Researcher: The target is a bacterial protein from the group of lysophospholipase L1 and related esterases, with this sequence: MKRFFLLTVALLTVWAAAAQMRFVDATELNLIGKALPTPHPYHRIDTVAYKGFTKGENQQVRCSAGLALVFKTNSTRIDLEPQYTSFVYAGASTPRVASEGFDLYIRKDGEWLYAASRAPKKRGEAYTMISRMDSSEKECLLYLPNYSELTSLRVGVDEGATITPMENPFRHKIVIFGSSFTHGVSTSRAGMSYPMQIGRNTGLYFCSIACSGNCKLQPYFADYLGDVKDADAMVFDAFSNPDAKMIEERLIPFIERIRAKLPSTPLIFVQTIYRESGNFDLRSRKIEEDKRDMARRQMAEAMKRFDNVYFVDKADLTGTDHVTSADGTHPSDLGYWRWAQNLQPELLKVFRKCGIR

The starting design is an 88-residue minibinder: MTEEELKKLSLEELIEYVAQETYDEYNRGADYGGEGEKVNEYYYEANDLINKGKSKEEFIDFFLKFRKFVKKARKKREEKEEKEEKKK

Where does it sit?

Modeller: Mainly through its second and third helices, it meets the target's loop around Tyr89, the helix bearing Lys55, and the loop holding Asn214 and Lys216. Its fourth helix reaches target Arg283. Every structure here, and every gain, loss or tie, is a computational estimate, not a measurement.

Researcher: Take Glu37→Gln, Asn51→His and Glu81→Pro together. The binder's glutamates form salt bridges with target Lys216 and Arg283, respectively, while Asn51 touches target Ser86 and hydrogen-bonds to the Phe87 backbone.

Modeller: The predicted effect is strongly negative, and no reliable placement of the binder emerges. Removing the charges, enlarging residue 51 and putting proline in a helix could each hurt, but this variant cannot separate them.

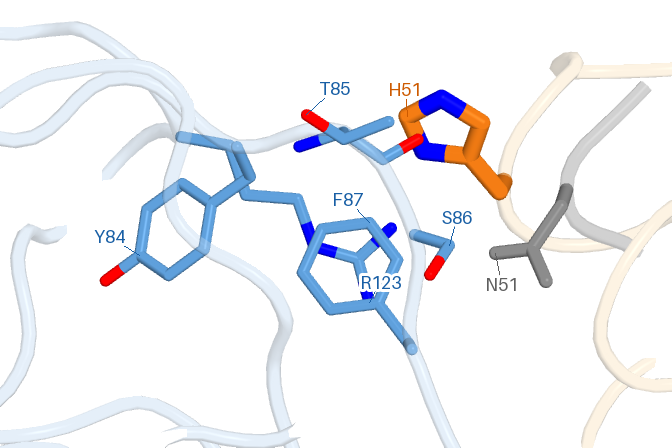
Asn51→His beside target Ser86 and Phe87, with the old side chain gray, the new one orange and target residues blue. Throughout, dashed lines are the polar contacts of just the one model drawn; a bond that most other predictions lack is treated as absent in the text.

Researcher: What about Gly36→Met, where the binder's glycine has no consistent contact with the target?

Modeller: The prediction is essentially unchanged. Methionine finds no lasting partner either, so the starting design remains the current lead.

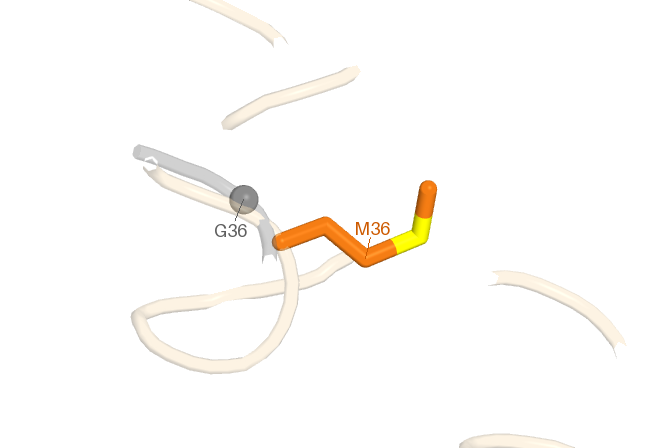
Gly36→Met, with no target residue near enough to draw.

Researcher: Binder Tyr44 lies against target Gly56 and hydrogen-bonds to Asn214. How does Tyr44→Thr fare?

Modeller: It comes out ahead in the prediction and becomes the current lead. Threonine gives up that hydrogen bond but rests against target Lys55 and Gly56, and binder Asn27 now touches target Thr329. A smaller side chain may let the helices settle together more comfortably.

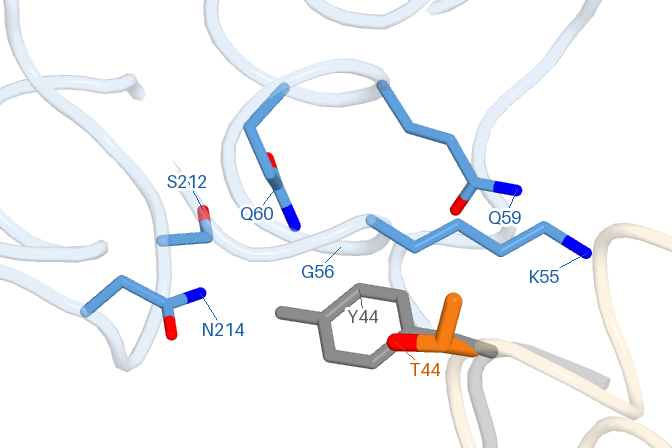
Tyr44→Thr near target Lys55, Gly56 and Asn214.

Researcher: And Glu37→Asp, shortening the binder side chain that pairs with target Lys216?

Modeller: That ranks about level and is not kept. Aspartate only grazes Lys216, which suggests that the full salt bridge is dispensable.

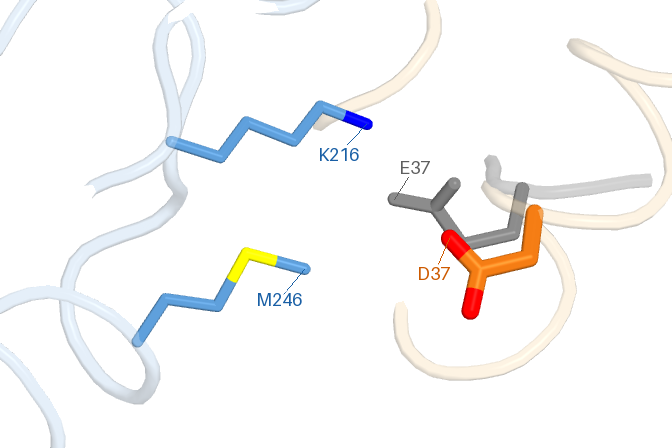
Glu37→Asp with target Lys216 and Met246.

Researcher: Binder Asn47 hydrogen-bonds to the backbone of target Tyr89. What does Asn47→Arg do?

Modeller: It brings a large predicted loss. Arginine hydrogen-bonds to target Gln59 and touches Val88, while binder Asp48 gains contact with target Lys55, but the bond to Tyr89 is gone. The short amide probably holds that loop's backbone at a distance a long, charged side chain cannot match.

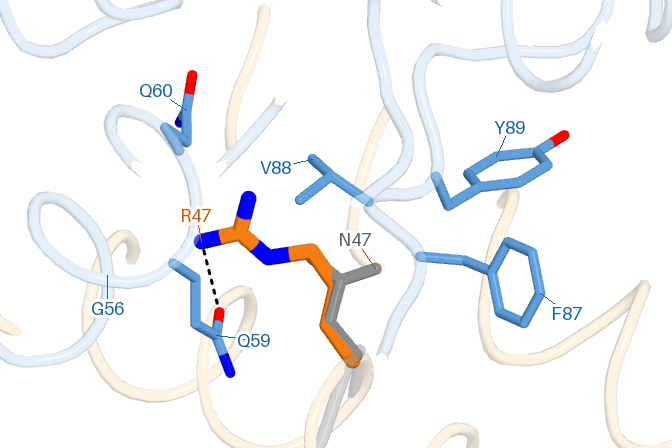
Asn47→Arg among target Gln59, Val88 and Tyr89.

Researcher: How about Thr44→Ala, trimming the binder residue that rests on target Lys55 and Gly56?

Modeller: The predicted effect is neutral, so threonine stays. Alanine still touches Lys55, its backbone hydrogen-bonds to target Gln59, and binder Glu45 gains a salt bridge to Lys55. This fits the idea that small size matters more here than threonine's hydroxyl.

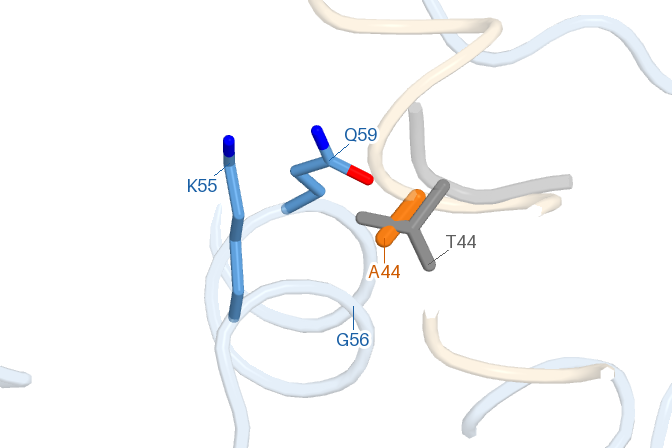
Thr44→Ala beside target Lys55, Gly56 and Gln59.

Researcher: Consider Tyr26→Asn, Gly36→Met and Arg74→Ser together. Binder Tyr26 touches target Gly213 and hydrogen-bonds to the Ser212 backbone, while Gly36 and Arg74 have no regular partners.

Modeller: This variant ranks better, and all three mutations enter the current lead. Asn26 merely brushes Gly213 and Ser74 stays clear, but Met36 now nestles against target Lys216, Pro242, Asp243 and Met246. Binder Tyr23 gains hydrogen bonds to target His330 and the Ala90 backbone, and binder Asn27 trades target Thr329 for a bond from its own backbone to Arg275.

Methionine alone changed little in the starting design. Removing bulky tyrosine may let it reach this patch, but no single mutation can take the credit.

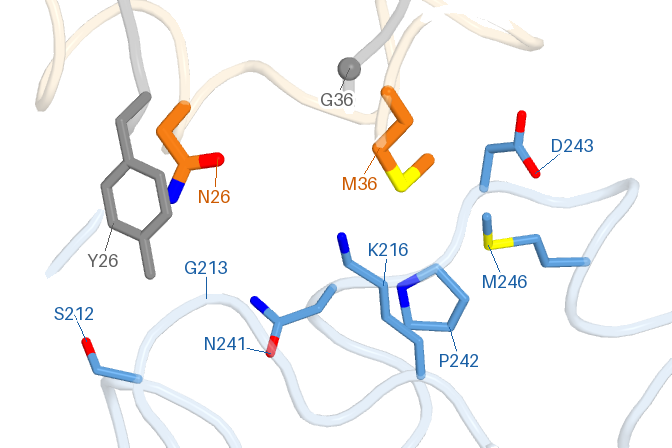
Gly36→Met and Tyr26→Asn near target Gly213, Lys216, Pro242, Asp243 and Met246.

Researcher: Binder Glu45 forms a salt bridge with target Lys55. What happens with Glu45→Met?

Modeller: It falls far behind in the prediction, with no dependable binding arrangement. Losing a negative charge beside lysine could contribute, but without a trustworthy structure the cause is uncertain.

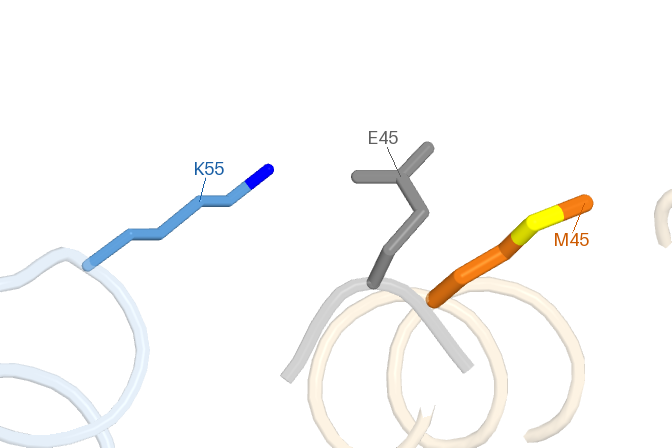
Glu45→Met next to target Lys55.

Researcher: And Asn40→Glu, where the binder's asparagine hydrogen-bonds to target Asn214?

Modeller: There is no clear predicted gain or loss, so Asn40 stays. Glutamate keeps the bond and also leans against Asn214, so either polar group seems to serve. Elsewhere, binder Glu37 switches from target Lys216 to Arg250, and binder Asn27 regains target Thr329.

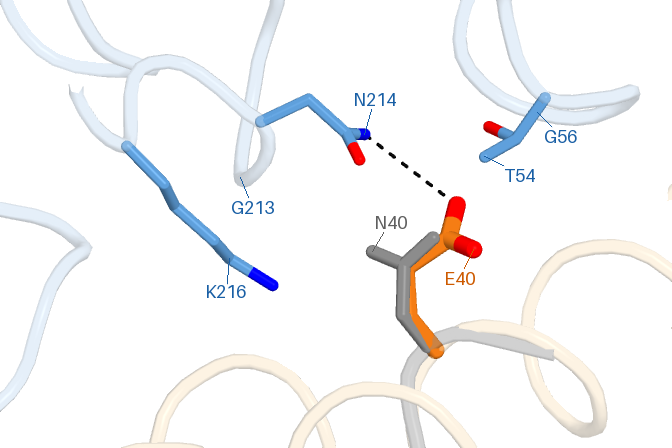
Asn40→Glu near target Asn214 and Lys216.

Researcher: Binder Asp48 both touches target Lys55 and pairs with its charge. Does Asp48→Glu matter?

Modeller: It ranks much the same and is not adopted. Glutamate preserves both interactions, so either length apparently fits. Binder Glu45 loses its bridge to Lys55 without evident cost, so that bridge alone hardly explains the Glu45→Met result.

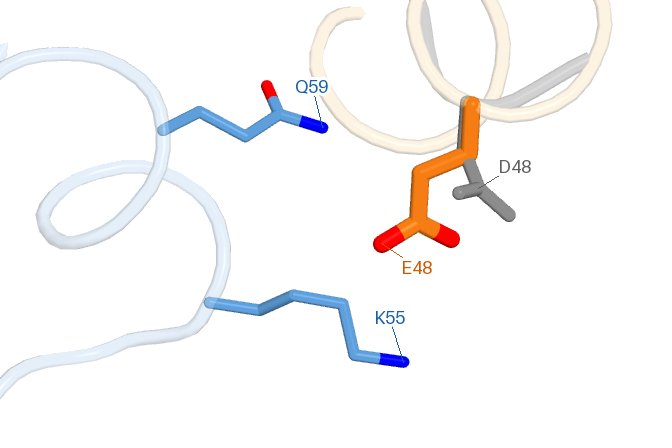
Asp48→Glu with target Lys55 and Gln59.

Researcher: What about Gln20→Ala? The binder's glutamine lies against target Tyr89 and hydrogen-bonds to it and to the Ala92 backbone.

Modeller: The prediction hardly moves, and Gln20 stays. Alanine still touches Tyr89, though the glutamine's hydrogen bonds disappear, as do those from binder Tyr23 to target Ala90 and His330. These bonds may earn little over the ones the same groups could make with water.

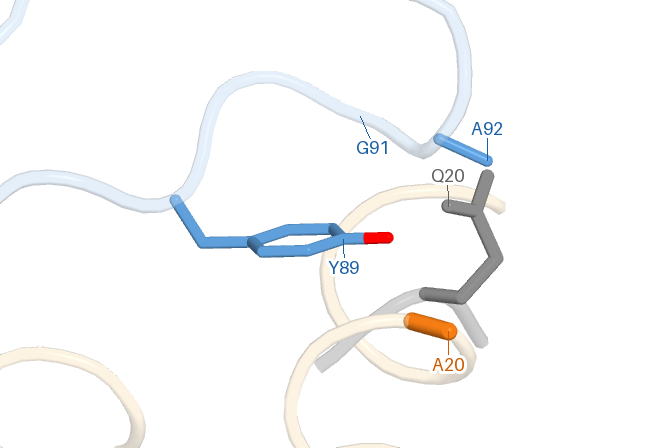
Gln20→Ala beside target Tyr89, Gly91 and Ala92.

Researcher: Binder Tyr43 hydrogen-bonds to the backbone of target Tyr89. How does Tyr43→Phe compare?

Modeller: It comes out about even, leaving the current lead unchanged. Phenylalanine sits against target Val88 and Tyr89, and that nonpolar contact may offset the missing bond.

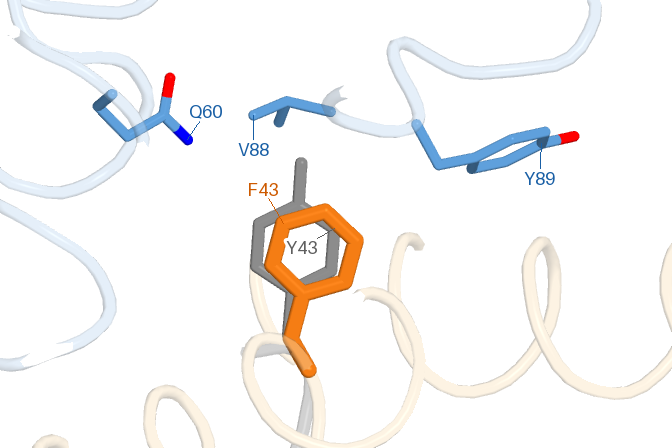
Tyr43→Phe near target Gln60, Val88 and Tyr89.

Researcher: And Tyr23→Phe? This binder ring covers target Tyr89, Ala90 and Gly91, with hydrogen bonds to His330 and the Ala90 backbone.

Modeller: The predicted effect is positive, and Phe23 joins the current lead. The ring keeps its place along the loop and now presses against target Val185 and His330, while the backbone of binder Thr44 bonds to target Gln59. Burying a hydroxyl costs its interactions with water, so a purely nonpolar ring probably suits this spot better.

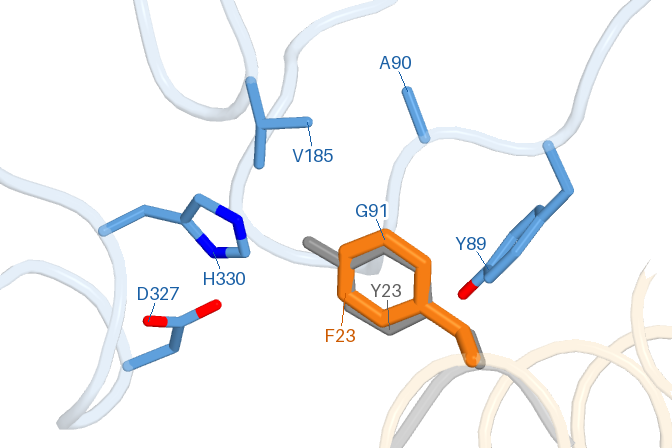
Tyr23→Phe among target Tyr89, Ala90, Gly91, Val185 and His330.

Researcher: What does Asn51→Tyr do? The binder's asparagine touches target Ser86 and hydrogen-bonds to the Phe87 backbone.

Modeller: It ranks far worse. Tyrosine contacts target Phe87 and Val88 but loses the backbone bond, and binder Glu16 and Gln20 lose their packing against target Tyr89. A new bond from binder Asp48 to target Gln59 does not compensate. The ring likely disturbs the fit along the loop, which would also agree with the earlier variant carrying His51, though that had other mutations.

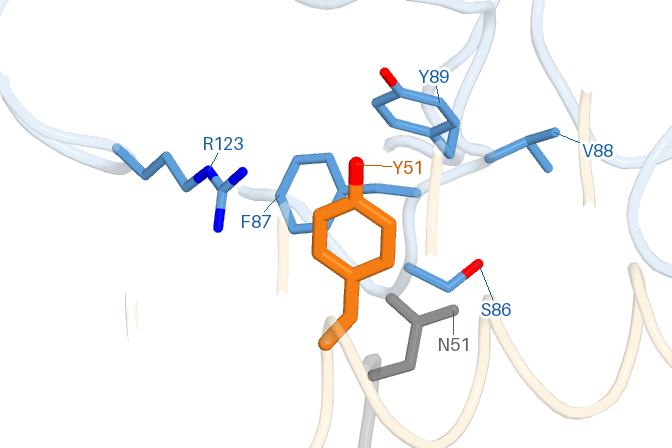
Asn51→Tyr beside target Ser86, Phe87, Val88 and Tyr89.

Researcher: Binder Ala30 rests against target Asp243. How does Ala30→Arg fare?

Modeller: The result is a predicted loss. Arginine touches target Ile287 and pairs with Glu288, but also approaches the positive charges of Arg275 and Lys291. Binder Asp31 loses its hold on target Arg283, and binder Glu45 its bridge to target Lys55. Repulsion and bulk probably outweigh the new pairing.

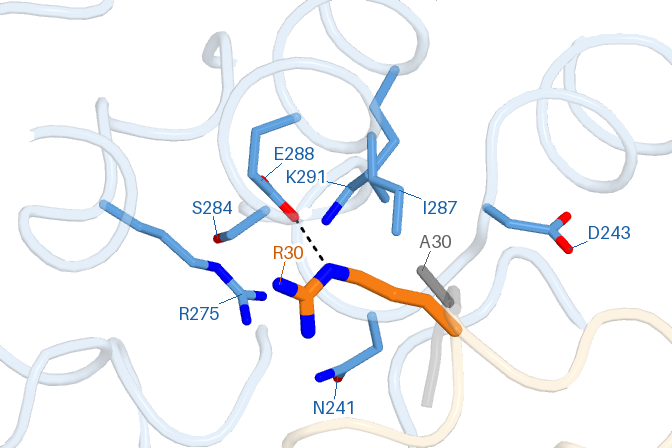
Ala30→Arg near target Asp243, Arg275, Ile287, Glu288 and Lys291.

Researcher: Which design is best overall?

Modeller: The one carrying Tyr23→Phe, Tyr26→Asn, Gly36→Met, Tyr44→Thr and Arg74→Ser. It ranks far better than the start, with a confidently predicted interface, though whether it really binds is unknown. Its sequence is: MTEEELKKLSLEELIEYVAQETFDENNRGADYGGEMEKVNEYYTEANDLINKGKSKEEFIDFFLKFRKFVKKASKKREEKEEKEEKKK

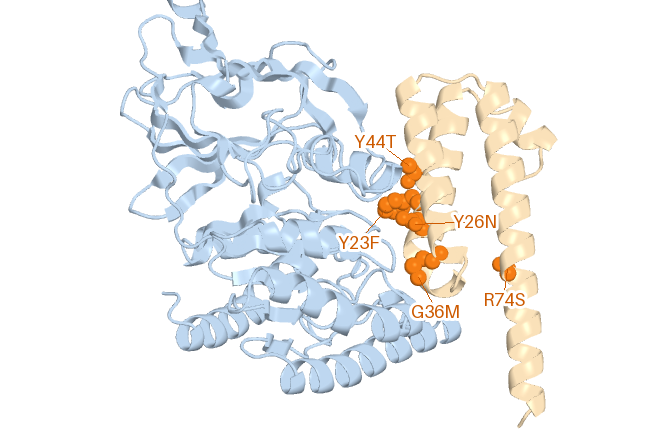
The final complex, with the target pale blue, the binder pale orange and side chains that differ from the start as orange spheres.

Researcher: So what does this target want from a binder?

Modeller: The predictions favor a close fit along the target's Ser86 to Ala92 stretch, with binder Asn47 and Asn51 bonding to its backbone and a nonpolar ring at binder position 23 reaching target Val185 and His330. They favor a small residue at binder position 44, against the target's Lys55 helix, and retaining Glu45 nearby. Binder Met36 against the target's Pro242 and Met246 patch is favored as part of a set with Asn26 and Ser74.

There is latitude at binder positions 20, 37, 40, 43 and 48, at least for the substitutions tried. The predictions argue against bulky replacements for the asparagines at 47 and 51, methionine at 45, and a long positive side chain at 30, close to target Arg275 and Lys291.